The binder, an antibody Fv, covers a surface made mostly of loops on a protein-tyrosine-phosphatase from Corynebacterium, where aromatic side chains lie among polar and charged ones. All structures here are computer models, and the effects on binding are predicted from them rather than measured.

Target sequence: MADTKNHNGTNHNGPKTYSINFVCTGNICRSPMAEVMARQAIKDAGLATQVDIASCGIDGWHVGEGADERTVAELREIGLDGSDHVAQQFGPPAGDTDLFIAMDTGHRSTLIARGVDENRVALMRSFDPEAEDEPSVADPYYGGVDGFTRVRKEIEASLPGLIEHIQSQLD

Starting binder: VH: QVQLKQSGPGLVQPSQSLSITCTVSGFSLTNFLIHWVRQSPGKGLEWLGVIYWDGKKKYNTPFTSRLSINKDNSKSQVFFKMNSLQSNDTAIYYCARPTQDSFGVLQYWGQGTLVTVSA VL: DILLTQSPVILSVSPGERVSFSCRASQSAVYDLHWYQQRTNGSPRLLIKYISESIDGIPSRFSGSGSGTDFTLSINSVESEDIADYYCQQSYKKRITFGAGTKLELK

This is the structural model for those sequences.
């Protein structure tokens, strides 16, 4: 198909790649969990060849480390494998992502302050129609296993809405 | 108010051990890391190590053989011990707490403890 | 470890002037570059975190900028209370290092 120009008004040919990056503080607890779960949900929806999934952290302290063992354990409870995760930090090259999904409002604010257009940042729980006025996935780092299970369930509840959103962007 | 108060200055003989207690208030040791940093004329500011909320530790490589950091959460105290001091260990030693949303951005500092290693 | 090189060693300026402190990293710390002030006999005081992010209670005349390996702390109108040593620090990959500092003095 001929390259579509603005003058002609046509603008679609073939599939396109849509990229998503989940963001928390250290990229060891919340955002790796979301990444692994979302990657599976994208695969189950038949979108794996059209959507790129990654995650990163605001802070570089944990760069190069694996996910928190409690995150890996929560993923295993639902048959998923987080053991290959390597923490990375948000930076200018990674800023070419179509949509950043911030785990909490602080992460969203930081991304915007670092130059990401606010229309390219969404909160994880904004995709959960049952999330009342609780827009953030709270940091489980300083707590016990219960906090990690809560994080997993909040992500699970958000995935259907996220998939629907991604589908609308590909159409 | 967040405060970190350190035990007073010390005179240490060569080859002996240094002990400093950092007593914290205004926050819980179960919710924050505590770092140790020293400052000397010869080497400036040097990071020594950190103790995590759960008691795990990471020491800067040059100090791993002689540094021991421990804490008592119920007493709000962090204990710094360094063995085998020499004259180039003369410095001001600080404990520090990071910002609420970081691991290594050091927002609150103790008043410092001057440690002099005599000849 | 990431080596932080600060320049110059000493800055001498008149009150009201704009000053800039340079910090160069031997490799990228991405955003994990922070600035401290230390007055005589005082403990370090956090001024700026993550290159340019403000700290509550720090005067707005302090700002930070930079990227990659080159970072700058600026004071847009120096006051007498700003006489101090200034340090950059990085916290990338659990390996904290500090620059050697720049002394600010007034003419």
């Amino acid at each position: 198909m001929a390259d579509t120009k603005n003058h002609n008004g046509t603008n679609h040919n073939g599939p396109k790649t849509y990229s998503i990056n989940f963001v928390c503080t250290g990229n060891i607890c919340r955002s790796p969990m979301a990444e692994v779960m979302a990657r599976q949900a994208i695969k189950d929806a038949g979108l794996a060849t059209q959507v790129d999934i990654a995650s990163c952290g605001i802070d570089g302290w944990h760069v190069g480390e694996g996910a928190d063992e409690r995150t890996v354990a929560e993923l295993r409870e639902i048959g998923l494998d987080g053991s290959d995760h390597v923490a990375q930090q948000f930076g200018p090259p990674a800023g070419d992502t179509d949509l950043f999904i911030a785990m909490d409002t602080g992460h969203r604010s930081t991304l915007i302050a670092r130059g990401v257009d606010e229309n390219r940042v969404a909160l994880m729980r904004s995709f959960d129609p049952e999330a009342e006025d609780e827009p953030s996935v709270a940091d489980p780092y300083y707590g016990g296993v219960d906090g990690f299970t809560r994080v997993r369930k909040e992500i699970e509840a958000s995935l259907p809405g996220l998939i629907e959103h991604i589908q609308s962007q590909l159409d | 108010q967040v405060q970190l108060k350190q035990s007073g200055p010390g005179l240490v003989q060569p080859s002996q051990s240094l002990s400093i207690t950092c007593t914290v208030s205004g926050f819980s040791l179960t919710n924050f890391l505590i770092h140790w940093v020293r400052q000397s004329p010869g080497k400036g500011l040097e990071w020594l190590g950190v103790i995590y909320w759960d008691g795990k530790k990471k020491y800067n490589t040059p100090f791993t053989s002689r540094l021991s950091i421990n804490k008592d959460n119920s007493k709000s105290q962090v204990f710094f011990k360094m063995n085998s001091l020499q004259s180039n260990d003369t410095a001001i030693y600080y404990c520090a707490r990071p910002t609420q949303d970081s691991f290594g951005v050091l927002q609150y500092w103790g008043q410092g403890t001057l440690v002099t290693v005599s000849a | 470890d990431i080596l932080l090189t600060q320049s110059p060693v000493i800055l001498s300026v008149s009150p009201g002037e704009r000053v800039s402190f340079s910090c160069r990293a031997s490799q990228s710390a991405v955003y994990d570059l922070h600035w401290y002030q230390q007055r005589t006999n005082g403990s370090p005081r956090l001024l700026i975190k993550y290159i340019s992010e403000s700290i509550d209670g720090i005067p707005s005349r302090f700002s930070g900028s930079g990227s990659g390996t080159d970072f700058t702390l600026s004071i847009n109108s120096v006051e007498s209370e700003d006489i101090a040593d200034y340090y950059c620090q990085q916290s990338y990959k659990k390996r904290i290092t500090f620059g050697a500092g720049t002394k600010l003095e007034l003419k």

Numbering runs sequentially along each chain. Binder residues are marked VH or VL, and unmarked residues belong to the target. Each trial is compared with the parent sequence, the best design so far, and only replacements from an improved design are carried forward.

What does VH Tyr52Lys do in CDR-H2? Predicted binding stays about the same. The tyrosine hydrogen-bonds to Trp61, whereas the lysine only grazes Tyr141, so that bond appears dispensable.

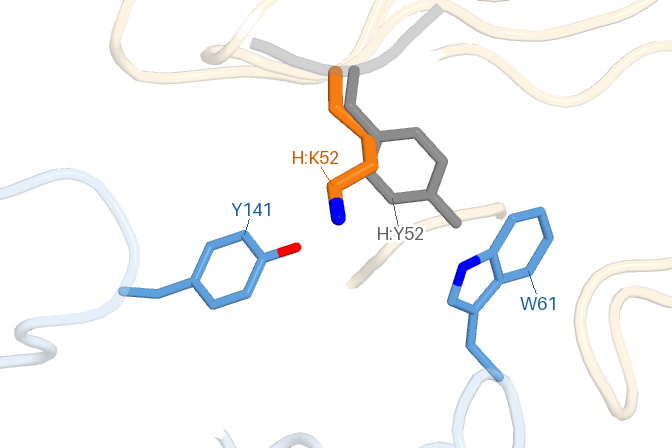
VH Tyr52Lys beside Trp61 and Tyr141, with the old side chain gray, the new one orange and target residues blue. In every panel, a dashed line is a polar contact in that particular model; only those that persist from model to model count as bonds in the text.

How do VH Asn31Ile, VH Phe103Met and VL Tyr31Val fare together? They are predicted to impair binding. The isoleucine gains packing against Tyr142, but the methionine in CDR-H3 loses His62, and the valine in CDR-L1 keeps Arg114 while losing Phe90. Removing the aromatic rings may cost more than the new contact repays.

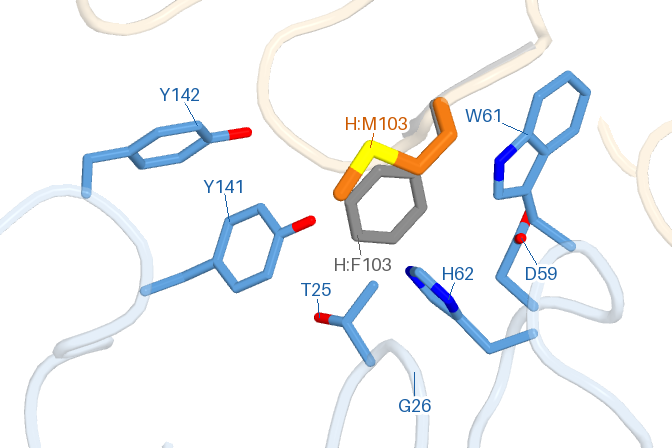
VH Phe103Met near Trp61, His62 and Tyr141.

What follows from VH Tyr52Phe, VL Asp32Ala and VL Lys94Thr? The result is a large predicted loss. The phenylalanine cannot hydrogen-bond to Trp61, the alanine gives up bonds to Gln89 and the Gly60 backbone, and the threonine forfeits a salt bridge with Glu65. Since the first trial tolerates losing the Trp61 bond, the VL replacements are the likelier causes.

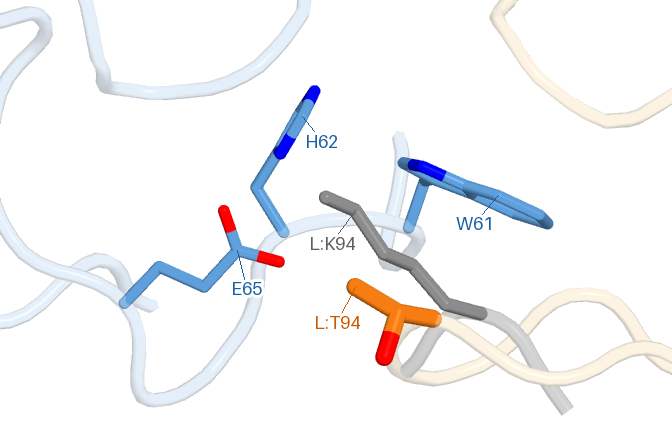
VL Lys94Thr with Trp61, His62 and Glu65.

What is the effect of VH Asn31Arg, VH Ser102Tyr and VL Tyr50Arg? Little change in binding is predicted. VH Arg31 makes a backbone hydrogen bond with Tyr142, and VH Tyr102 rests against Thr25, Ile58 and Asp59. In CDR-L2, VL Arg50 forms a salt bridge with Asp59 but also approaches Arg114, where repulsion may offset the added contacts.

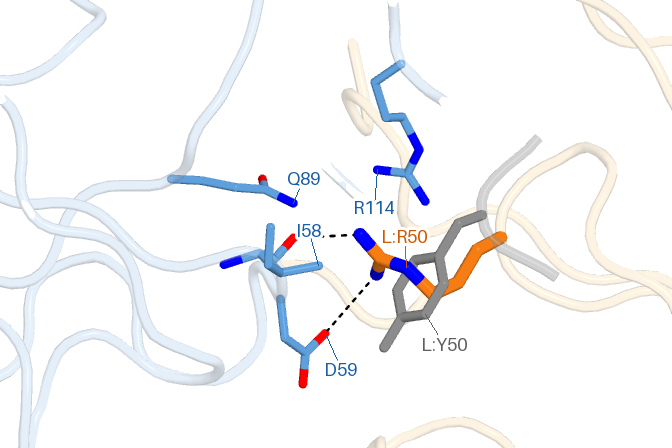
VL Tyr50Arg among Ile58, Asp59 and Arg114.

How does the design respond to VH Leu33Lys, VH Phe103Gln and VL Tyr31Thr? This set is predicted to diminish binding sharply. The lysine only skims the target, and the glutamine keeps Trp61 but loses His62 and Tyr141. The threonine hydrogen-bonds to Gln89 and Arg114 yet no longer reaches Phe90. Polar groups seem poor substitutes for rings against these aromatic patches.

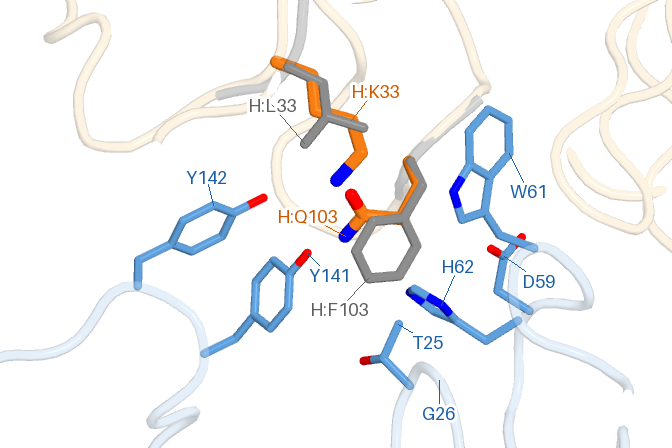
VH Phe103Gln and VH Leu33Lys near Trp61, His62, Tyr141 and Tyr142.

What happens with VL Ile96Val in CDR-L3? It is predicted to improve binding and enters the parent sequence. Both side chains contact Trp61. Elsewhere, VH Leu33 gains packing against Tyr142, while VL Lys94 loses its backbone bond to Trp61 and its packing against Glu65. The smaller valine may let the interface settle differently, but the contacts offer no clear explanation.

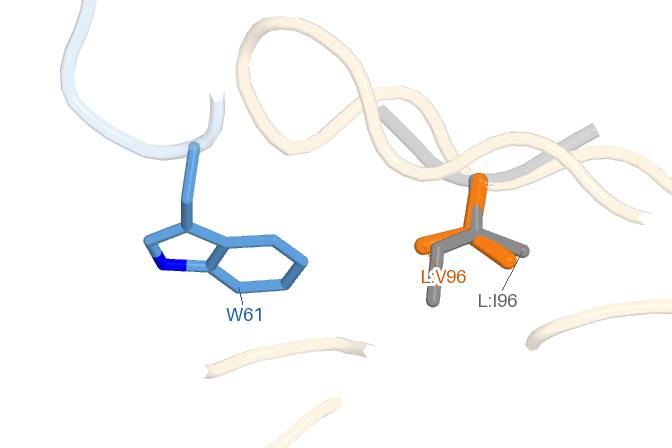
VL Ile96Val next to Trp61.

Does VH Thr30Ser in CDR-H1 make a difference? The prediction is essentially unchanged. Either residue only brushes Tyr142, so the threonine's methyl group probably has little to do here.

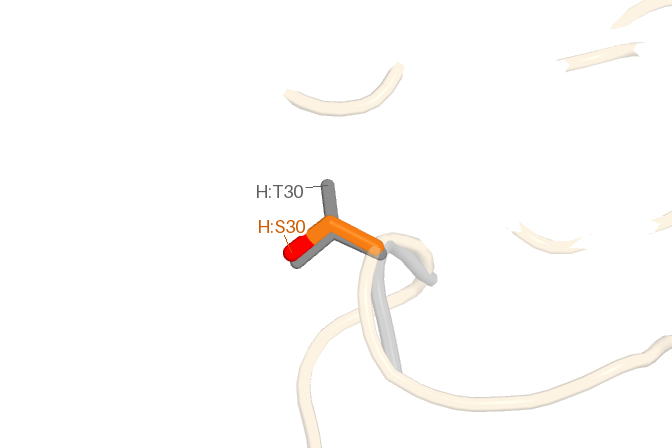
VH Thr30Ser, with no target residue near enough to draw.

What comes of VL Tyr31Asp? It brings a predicted loss. The aspartate forms a salt bridge with Arg114, but the ring's packing against Phe90 and Arg114 disappears. This lone replacement suggests that a broad aromatic face is worth more here than a complementary charge.

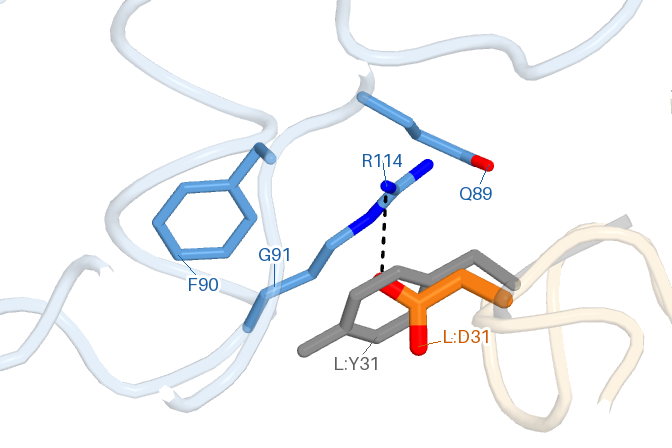
VL Tyr31Asp beside Gln89, Phe90 and Arg114.

What do VH Phe103Gln, VH Gly104Ser and VL Tyr50Trp do in combination? They are predicted to impair binding severely. The glutamine hydrogen-bonds to Trp61, His62 and Tyr141, and the serine to Asp59, while the tryptophan trades a bond to Asp59 for wider packing. These added contacts do not explain the result, though burying polar groups means stripping away water, a cost that new bonds may not recover.

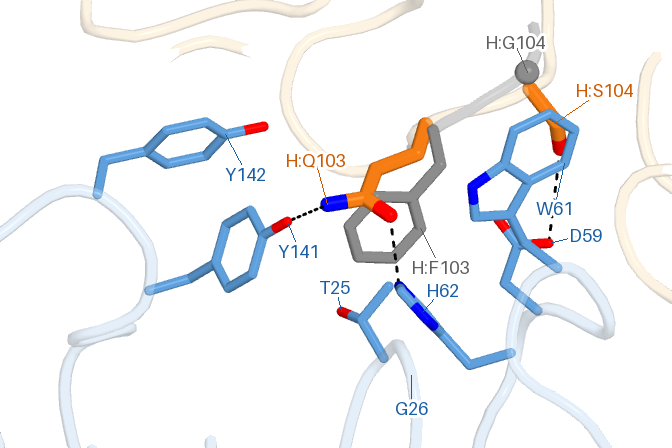
VH Phe103Gln and VH Gly104Ser with Asp59, Trp61, His62 and Tyr141.

Where do VH Phe103Tyr, VL Val30Gly and VL Arg95Thr lead? They yield a predicted gain, and all three join the parent sequence. VH Tyr103 retains Trp61, His62 and Tyr141 and also reaches Thr25, Gly26 and Asp59. The glycine largely releases Gln89, which neighboring VL Tyr31 now engages, and the threonine hardly meets the target. Broader packing by both rings may help, although no replacement is tested alone.

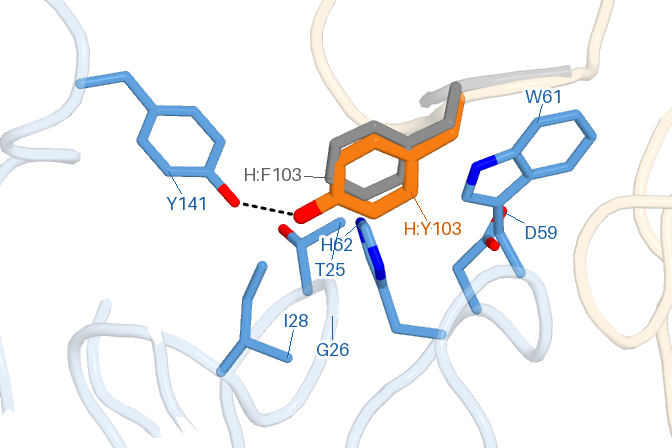
VH Phe103Tyr amid Thr25, Gly26, Asp59, Trp61, His62 and Tyr141.

How does VL Ser91Ile in CDR-L3 fare? A large loss of binding is predicted. The isoleucine lies against Trp61 as the serine does, but packing is lost between VL Asp32 and Gly60 and between VL Lys94 and Glu65. Although CDR-H3 gains hydrogen bonds to Asp59, the branched side chain may crowd Trp61 and displace its neighbors.

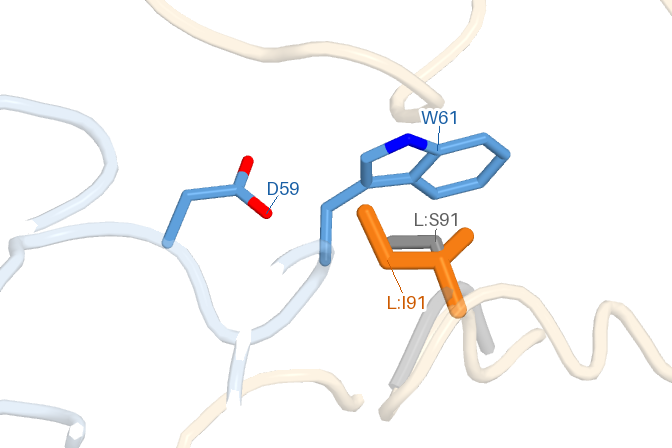
VL Ser91Ile near Asp59 and Trp61.

What results from VL Tyr31Leu, VL Tyr92Thr and VL Thr95Pro? They are predicted to diminish binding. The leucine loses Phe90, and the threonine gives up packing against Gly60 and Val63. Backbone-to-backbone bonds from CDR-L3 to Gly60 and Trp61 also vanish, perhaps because proline reshapes the loop.

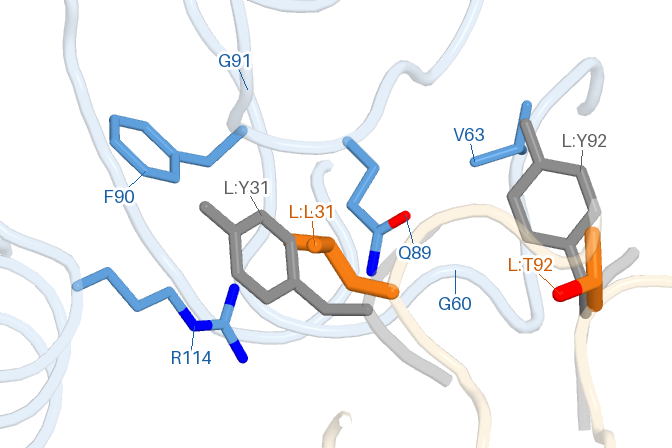
VL Tyr31Leu and VL Tyr92Thr with Gly60, Val63, Gln89, Phe90 and Arg114.

What about VH Tyr52Pro, VH Trp53Phe and VH Tyr103Phe? Predicted binding holds roughly steady, so the parent sequence stands. The proline drops the hydrogen bond to Trp61, and VH Phe53 meets Tyr142 where the tryptophan meets Arg70. VH Phe103 keeps all the tyrosine's packing partners, suggesting that the ring matters more than its hydroxyl.

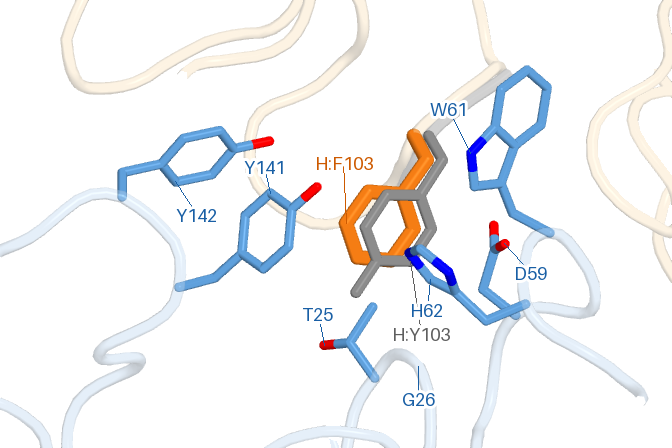
VH Tyr103Phe among Thr25, Gly26, Asp59, Trp61, His62 and Tyr141.

How do VH Phe32Ala, VL Asp32Leu and VL Lys93Phe affect the design? The predicted loss is large. The alanine remains peripheral, and VL Phe93 preserves the lysine's contacts with Gly60 and Val63. The leucine sits against Asp59, Gly60 and Gln89 without the aspartate's hydrogen bonds, making it the likeliest cause.

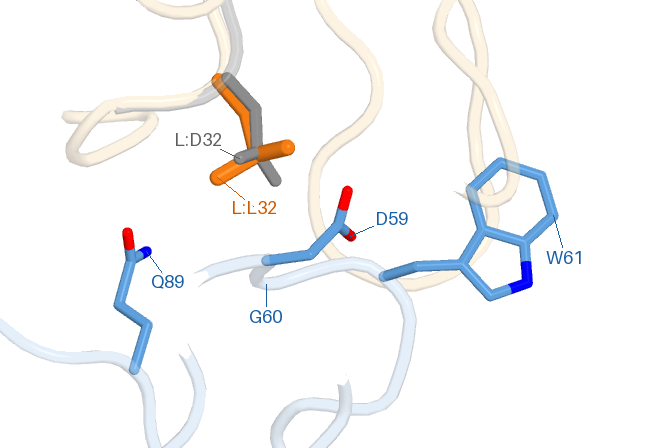
VL Asp32Leu beside Asp59, Gly60 and Gln89.

What happens with VH Leu33Phe, VH Trp53His and VL Asp32Asn? Together they are predicted to boost binding, and all are kept. The phenylalanine adds packing against Trp61 and Tyr141. The histidine leaves Arg70 to lie against Tyr141 and Tyr142, bonding to the Tyr141 backbone. The asparagine preserves the bonds to Gly60 and Gln89 and turns a like-charge encounter with Asp59 into a hydrogen bond. Any of these could contribute.

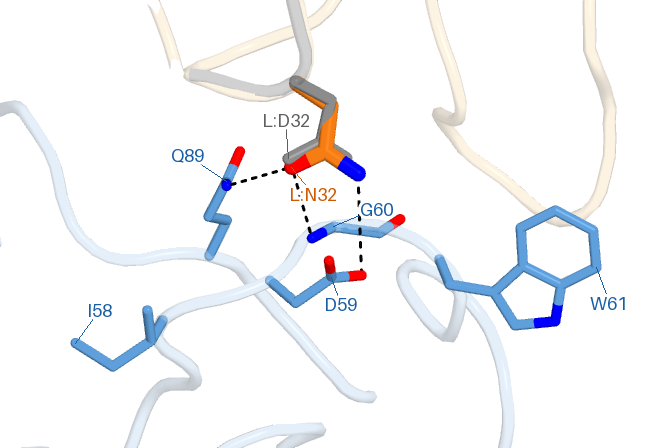
VL Asp32Asn with Asp59, Gly60 and Gln89.

That trial gives the best design overall, predicted to bind far better than the start. It carries VH Leu33Phe, VH Trp53His, VH Phe103Tyr, VL Val30Gly, VL Asp32Asn, VL Arg95Thr and VL Ile96Val.

Final binder: VH: QVQLKQSGPGLVQPSQSLSITCTVSGFSLTNFFIHWVRQSPGKGLEWLGVIYHDGKKKYNTPFTSRLSINKDNSKSQVFFKMNSLQSNDTAIYYCARPTQDSYGVLQYWGQGTLVTVSA VL: DILLTQSPVILSVSPGERVSFSCRASQSAGYNLHWYQQRTNGSPRLLIKYISESIDGIPSRFSGSGSGTDFTLSINSVESEDIADYYCQQSYKKTVTFGAGTKLELK

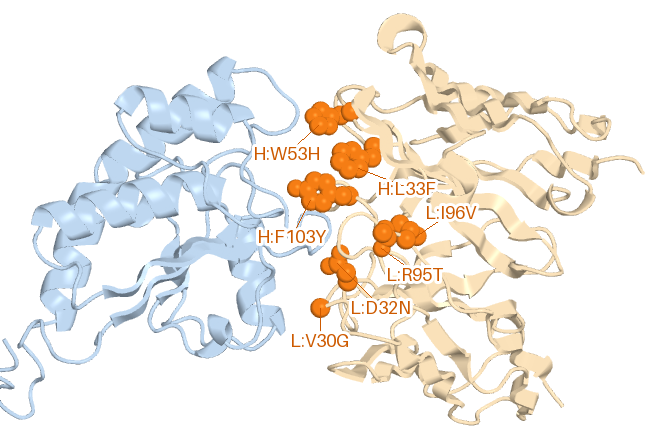
The whole final complex, with the target pale blue, the binder pale orange and side chains that differ from the start as orange spheres.

The predictions favor a binder that encloses Trp61 without crowding it. That means an aromatic ring at VH 103, reaching His62 and Tyr141 as well, and compact side chains at VL 91 and VL 96, namely serine and valine. VH Phe33 and VH His53 extend the cover over Tyr141 and Tyr142, though their support comes from a combined trial.

Along the rest of the site, the models prefer tyrosine at VL 31 against Phe90 and Arg114, and a hydrogen-bonding side chain at VL 32, with neutral asparagine apparently suiting nearby Asp59. The best design also retains VL Tyr92 against Gly60 and Val63, the CDR-L3 backbone bonds, and the salt bridge from VL Lys94 to Glu65. VH 30 and VH 52 appear more tolerant. The predictions argue against nonaromatic residues at VH 103 or VL 31, nonpolar ones at VL 32 and added bulk at VL 91, even when new polar contacts appear in exchange.